Mutating a helical minibinder against a Bdellovibrio HPt domain

The site to be covered mixes oily and charged chemistry. Aromatic and branched side chains lie among acids and bases, spread over both helices and loops, so a binder has to bury nonpolar surface without stranding the polar groups beside it. The target is an HPt domain-containing protein from an unclassified Bdellovibrio, and the sequence used may be just one domain of it. Every structure and every binding outcome here is a computational prediction, not a measurement.

Target sequence: MCAYQHVGYIVSDDDFKVSPEDQIRYLLRRIGELSRVEEGGVIDFELAKKLGHQIKGNADTFEFPNLTAAAKELEAMALSQNELGVKNVTRTLLNSMREQLKQLAP

Starting binder, 88 residues: SATEEAKKIAEDIRISLGSQPYMNARMFKILGAFILWIYQQIERYEKGKVSEKKFLDKVLEKAPKFVKMMRTLIKFAAEDAGEEVDDN

Predicted starting complex, target first:
Amino acid sequence: MCAYQHVGYIVSDDDFKVSPEDQIRYLLRRIGELSRVEEGGVIDFELAKKLGHQIKGNADTFEFPNLTAAAKELEAMALSQNELGVKNVTRTLLNSMREQLKQLAP
Amino acid sequence: SATEEAKKIAEDIRISLGSQPYMNARMFKILGAFILWIYQQIERYEKGKVSEKKFLDKVLEKAPKFVKMMRTLIKFAAEDAGEEVDDN
Repeated sequence: MCAYQHVGYIVSDDDFKVSPEDQIRYLLRRIGELSRVEEGGVIDFELAKKLGHQIKGNADTFEFPNLTAAAKELEAMALSQNELGVKNVTRTLLNSMREQLKQLAP
Repeated sequence: SATEEAKKIAEDIRISLGSQPYMNARMFKILGAFILWIYQQIERYEKGKVSEKKFLDKVLEKAPKFVKMMRTLIKFAAEDAGEEVDDN
């Protein structure tokens, strides 16, 4: 007896990859979150640290490997409470995410 | 054995992700596709079409990335419903 289910069709890597819609949802969520790092004229270092850590951990999985280096820097700048560093890197991340969002949205 | 290791990975993923409270129909389809993909890799290996090393390397490369993707999607769905979800 076969101990596992025989499958009747071929499944490719594309069948379980993140979809463009999931990528758009990811970017919209991250843009909203990063926009709150300096909202109100004050840097939220704990939020910046959290977001840098999270984006570092999953941007590549959502097929945005180009964001990982900036996310690492955001976390480091937030840990050292480097106000100008956090401002600059957050803007870099936002600009990159908005650019990629334009490429995904027709 | 390599076959049994891959089957364990598939079963652990199916149970862990399939029991998450904010899985939706599309996420279940994606989960099903990944489980089917593992079984197809097992079949190719058992038919001698790939070496044991290539078979296991491919499964062990993709499984953690898949789980991370699904957990992020589930977390976002839970947060949209107004719940706070631990990253762990």

In the starting model, binder helix 2 lies along the target stretch that includes Y9, V11, D15 and F16. Binder helix 3 runs from that stretch toward the target's D22, Y26, R29 and F62. Each step applies a mutation to the running best, initially the starting binder, and is compared with it. Mutations always refer to the binder.

Step 1. F76L, in helix 3, ranks level with the running best. The phenylalanine rests against the target's Y26 and R29, with a backbone hydrogen bond to R29. Leucine keeps that bond and the R29 contact, and exchanges Y26 for the target's F62. One nonpolar contact seems to pay for the other, and the mutation is not carried forward.

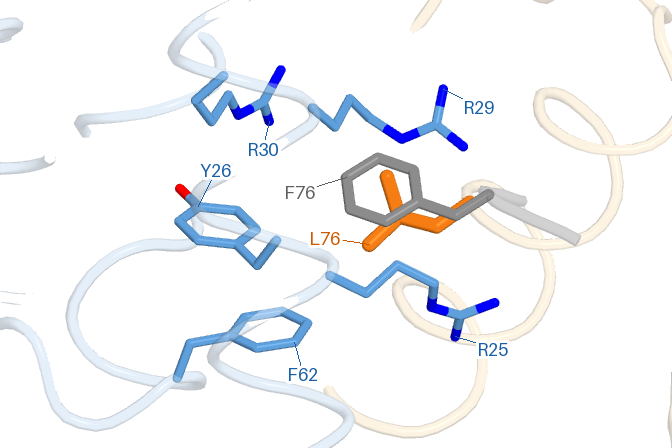
F76L near target R25, Y26, R29, R30 and F62, with the old side chain gray, the new one orange and target residues blue. Throughout, dashed lines are the polar contacts of just the one model drawn; the text counts only contacts that most of the models share.

Step 2. E46Q is predicted to be tolerated, with no gain. Neither the acid nor the amide at this helix 2 position holds a steady contact with the target, so removing the charge has little to act on. E46 stays.

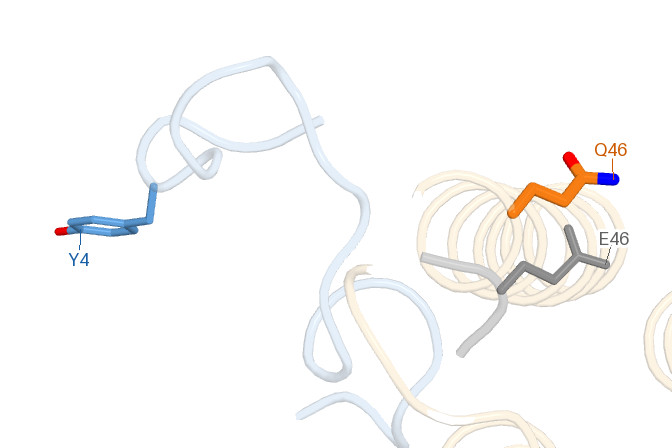
E46Q shown with target Y4.

Step 3. A33S, also in helix 2, leaves the prediction essentially unchanged. Alanine sits against the target's D15, whereas serine only grazes V11 and F16, and binder I30 loses its contact with F16. The small hydroxyl finds no hydrogen-bond partner on the target, and alanine is retained.

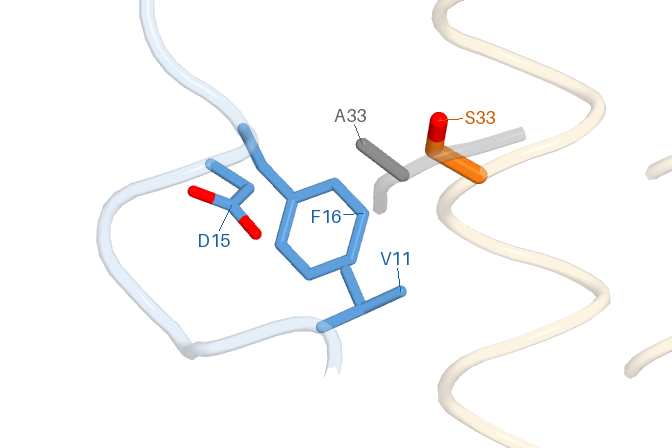
A33S shown with target V11, D15 and F16.

Step 4. K68R scores neither above nor below the running best. This helix 3 lysine just brushes the target's T61, and arginine makes no lasting contact. The positive charge is preserved and there is little interaction to lose, so K68 remains.

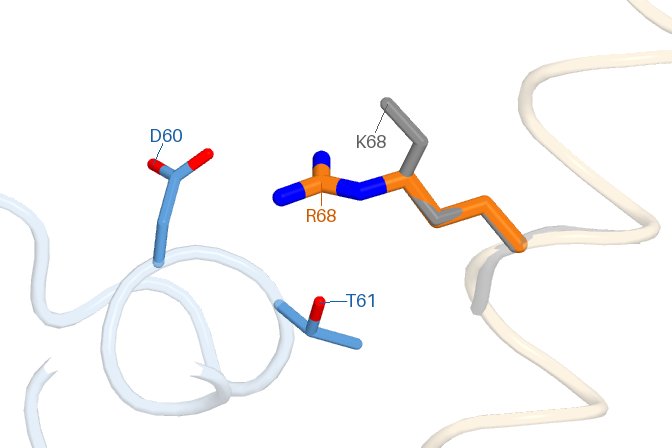
K68R near target D60 and T61, with the old binder overlaid on the new pose.

Step 5. The calculation is indifferent to E43Q. At this helix 2 position, a glancing contact with the target's H6 gives way to an equally faint one with V7. The charge appears unimportant so near the edge of the interface, and the mutation is set aside.

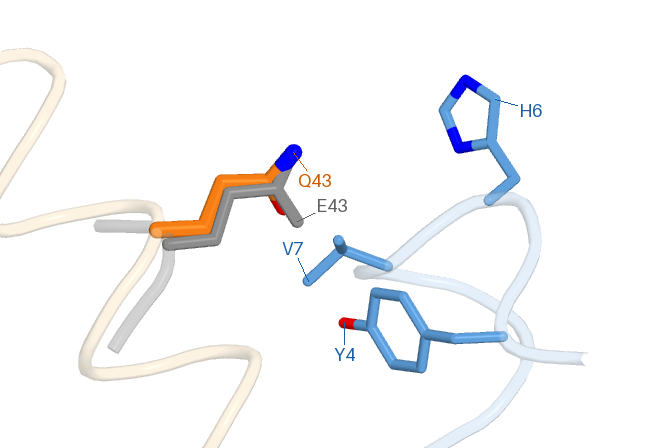
E43Q shown with target Y4, H6 and V7.

Step 6. A77S, in helix 3, comes out even in the prediction. Neither short side chain engages the target. Nearby, binder D80 loses its salt bridge to the target's R29 at no evident cost, which suggests that this pairing contributes little. The running best is unchanged.

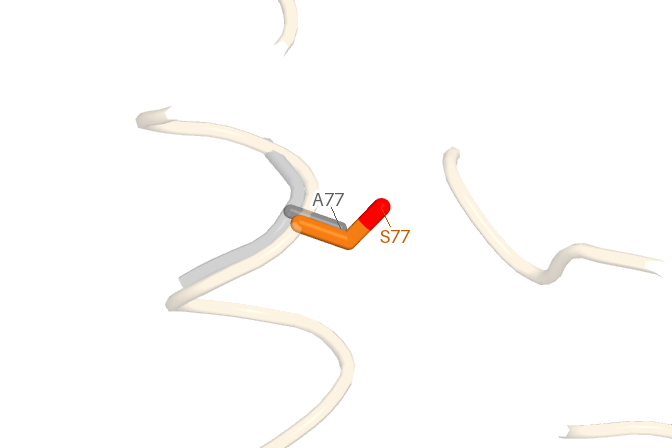
A77S with the old binder overlaid on the new pose and no target residue close enough to draw.

Step 7. I30H is predicted to be tolerated but no better. The helix 2 isoleucine leans on the target's F16, while histidine instead hydrogen-bonds to D22. Binder R26 also gains contacts with the target's E21 and R25, and binder D80 with R29. These gains plausibly offset the lost nonpolar contact, and I30 is kept.

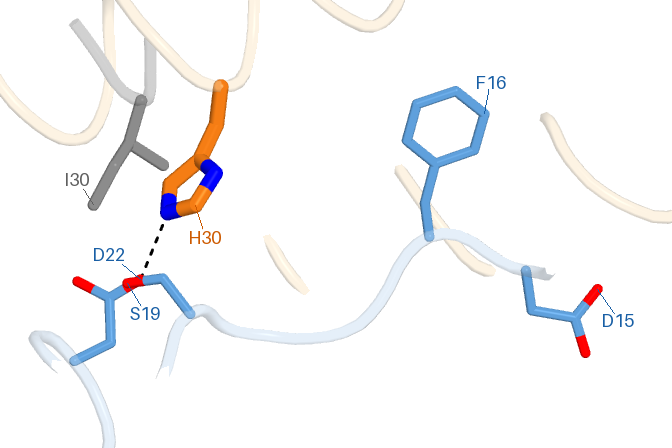
I30H shown with target D15, F16, S19 and D22.

Step 8. K7R ranks about the same as the running best. Position 7 lies in helix 1, where neither basic side chain has a steady hold on the target. Swapping one for the other offers the interface nothing new, and lysine stays.

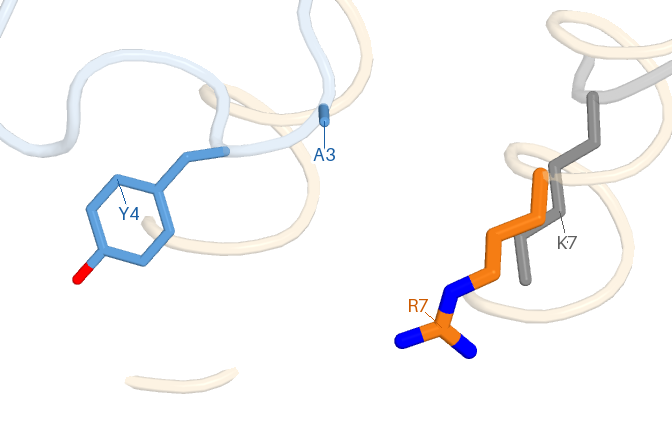
K7R shown with target A3 and Y4.

Step 9. F28Y is neither favored nor disfavored by the calculation. This helix 2 ring makes no steady target contact, with or without the hydroxyl. Binder Q40 loses its hydrogen bond to the backbone of the target's Y9, a change that no contact at position 28 explains. The mutation is dropped.

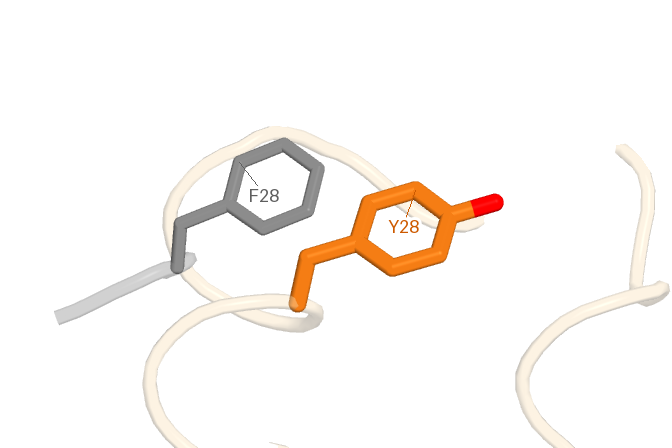
F28Y, with no target residue near enough to be drawn.

Step 10. K7E also scores level. The new glutamate in helix 1 only skims the target's M1, where lysine had no steady partner. Binder L36 gains a contact with the target's Y4, and binder F76 loses its backbone hydrogen bond to R29. Since lysine, arginine and glutamate fare alike, charge here seems to matter little, and K7 is retained.

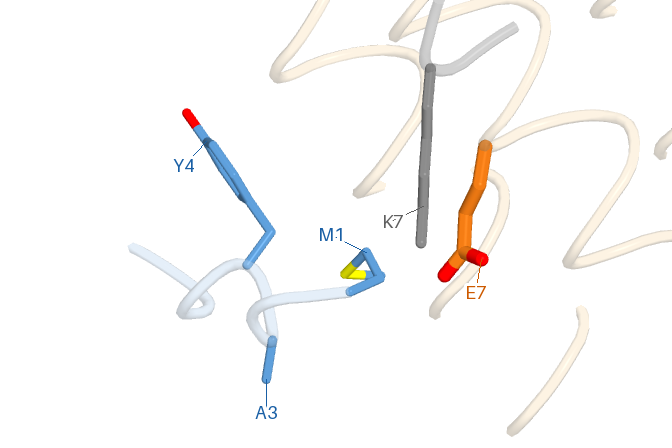
K7E shown with target M1, A3 and Y4.

Step 11. Y39E makes no appreciable difference to the prediction. The helix 2 tyrosine lies against the target's Y4, and glutamate gives up that contact without forming another. The aromatic pairing near the target's N-terminus therefore looks dispensable, though without a gain Y39 stays.

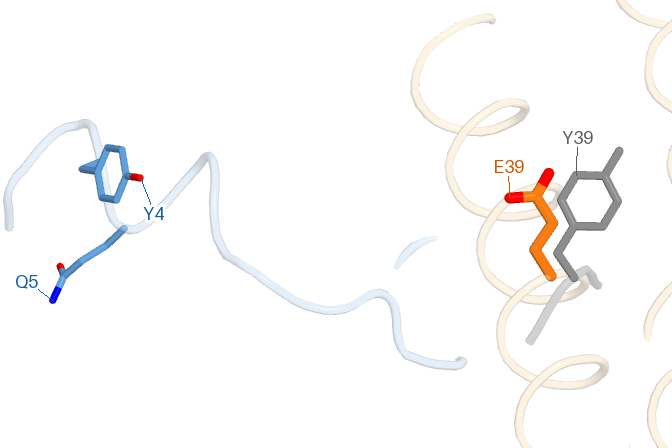
Y39E shown with target Y4 and Q5.

Step 12. E79Y, in the loop after helix 3, comes out on a par with the running best. Glutamate both touches the target's R29 and forms a salt bridge with it. Tyrosine keeps only the touch, and binder F76 loses its backbone hydrogen bond to R29. A ring against the arginine may compensate, or the exposed salt bridge may be worth little. E79 remains.

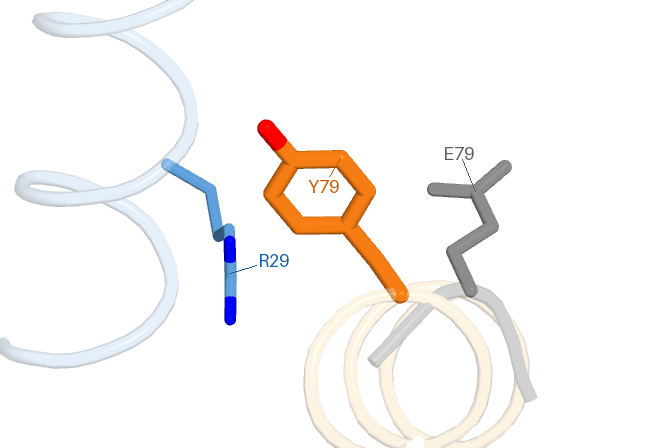
E79Y shown with target R29.

Step 13. A77W is predicted to be advantageous. Alanine has no steady target contact from this helix 3 position, but tryptophan hydrogen-bonds to the target's D22 and lies against R25. An indole suits such a pair, offering an NH to the carboxylate and a broad face to the arginine. The D80 salt bridge to the target's R29 is lost, as it is with serine, so the likely difference is that tryptophan reaches new partners. A77W joins the running best.

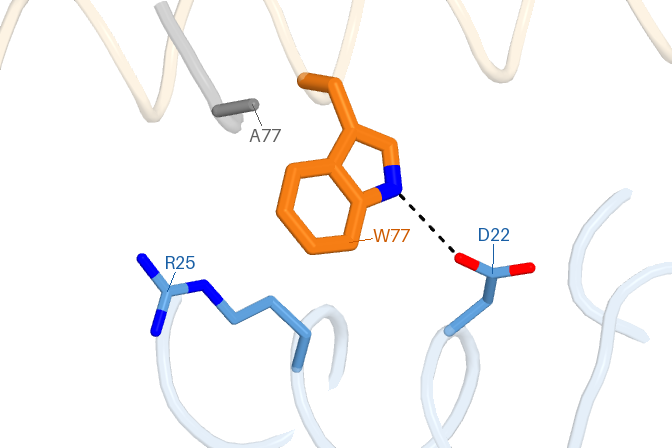
A77W shown with target D22 and R25.

Step 14. E79D ranks alongside the new running best. The shorter acid in the loop preserves the salt bridge to the target's R29, and binder K62 picks up a contact with the target's F16. A flexible arginine can presumably meet either length of side chain. The mutation is not adopted.

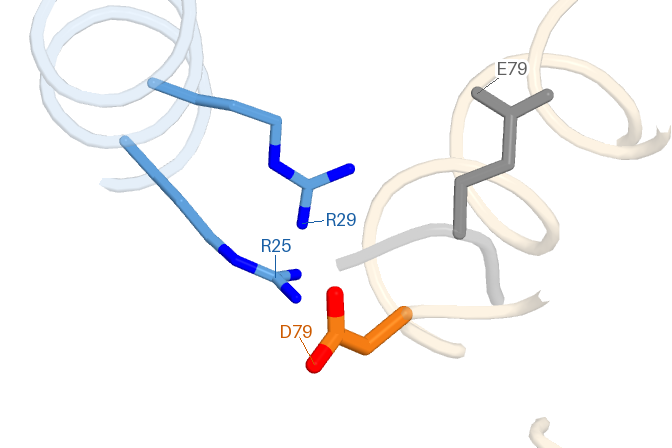
E79D shown with target R25 and R29.

Step 15. F76L, now made beside W77, comes out ahead in the prediction. Both side chains contact the target's R25, Y26, R29 and F62, but the backbone hydrogen bond moves from R29 to R25. Binder T72 gains a contact with the target's Y26 and a hydrogen bond to N58, and binder K62 meets F16. In exchange, T72 leaves the target's T61 and binder L73 leaves V18. The smaller leucine may let helix 3 settle better once tryptophan is next door. The same mutation is neutral in step 1, so its predicted benefit appears to depend on W77. F76L is carried forward.

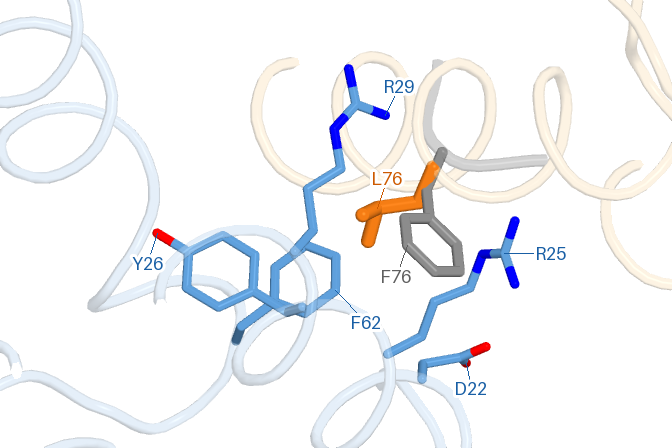
F76L near target D22, R25, Y26, R29 and F62, with the old binder overlaid on the new pose.

Step 16. T72S is predicted to be tolerated, without improving on the running best. The helix 3 threonine touches the target's Y26, N58 and F62 and hydrogen-bonds to N58, whereas serine, lacking the methyl, keeps only F62. Binder K62 and L76 lose their contacts with the target's F16 and R29, respectively. Meanwhile binder K68 bonds to the backbone of the target's G57, M69 meets F16 and L73 regains V18. This redistribution may explain the draw, and T72 stays.

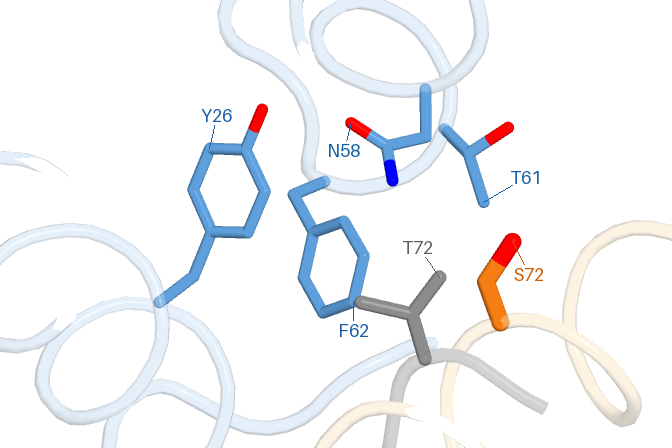
T72S shown with target Y26, N58, T61 and F62.

Step 17. L73Q is predicted to be severely damaging. The helix 3 leucine nestles against the target's D22 and F62. With glutamine, the complex can no longer be modelled with confidence, so there are no new contacts to interpret. A likely reason is that a polar amide is costly to bury beside the F62 ring, where leucine provides a nonpolar fit. L73 is retained.

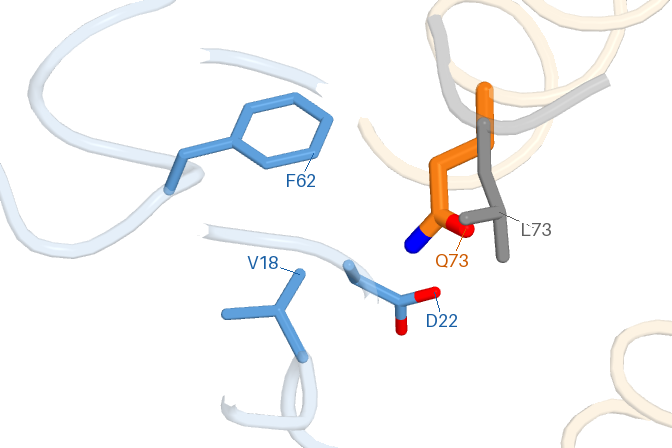
L73Q shown with target V18, D22 and F62.

Step 18. A33M scores above the running best. Alanine touches only the target's D15, while methionine keeps that contact and extends from helix 2 to V11. Binder Q40 loses a contact with the target's I10. A long, flexible, nonpolar side chain probably fills space that alanine and serine are too short to occupy. A33M enters the running best.

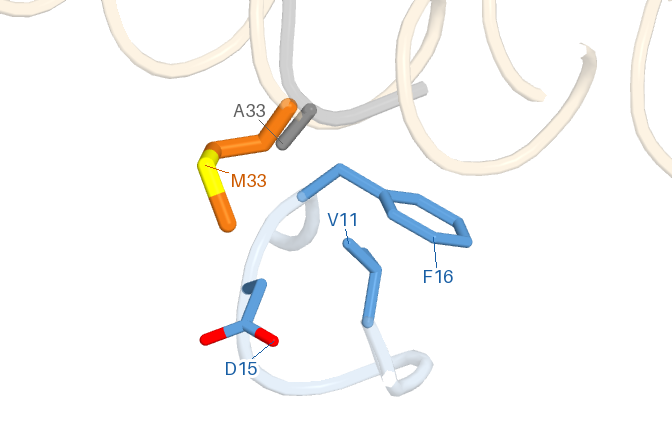
A33M shown with target V11, D15 and F16.

Step 19. L36K ranks no higher or lower. Both side chains at this helix 2 position rest on the target's V11, and binder Q40 recovers its contact with I10. Lysine's hydrocarbon stem can probably stand in for leucine while its charge stays in solvent. L36 is kept.

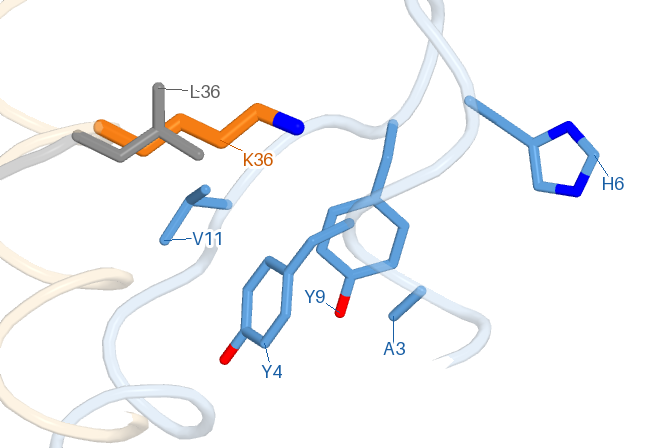
L36K shown with target A3, Y4, H6, Y9 and V11.

The overall best design is A33M+F76L+A77W. It ranks far higher than the starting binder in the prediction, and its interface is modelled with confidence.

Final binder: SATEEAKKIAEDIRISLGSQPYMNARMFKILGMFILWIYQQIERYEKGKVSEKKFLDKVLEKAPKFVKMMRTLIKLWAEDAGEEVDDN

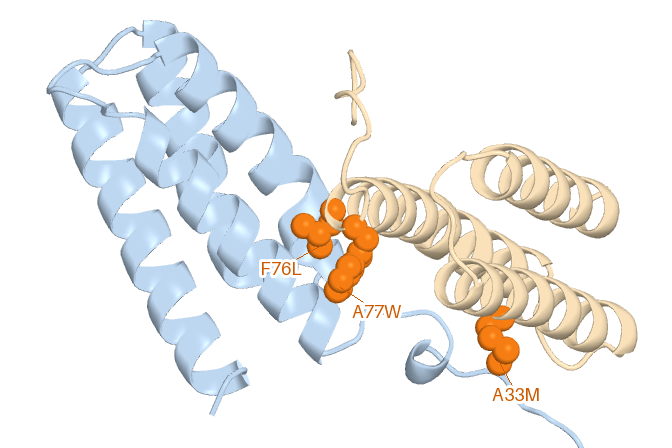
The whole final complex, with the target pale blue, the binder pale orange and the side chains that differ from the start as orange spheres.

The predictions favor a binder that covers two mostly nonpolar patches on this target. At the target's V11 and F16, binder I30, M33, F34, L36, W37 and F66 supply the cover, and a long nonpolar side chain at 33 does better than a small one. Binder Q40 hydrogen-bonds to the adjacent target backbone, and M69 spans the target's K17, V18 and T61. The roles of F34, W37, Q40, F66 and M69 rest on modelled contacts alone, since none is mutated.

At the target's D22, R25, Y26 and F62, the calculation favors leucine at binder position 73, a large aromatic hydrogen-bond donor at 77 and, alongside that tryptophan, leucine over phenylalanine at 76. Position 72 accepts either threonine or serine. Salt bridges from binder R26, K62 and K65 to the target's D22, D13 and D60, respectively, complete the modelled interface but are untested.

The clearest thing to avoid is a polar replacement for binder L73, judging by glutamine. Little is predicted to come from adjusting peripheral charges or adding a small hydroxyl that finds no partner. The predicted gains come from side chains that reach more of the target and from refitting the residue next to one of them.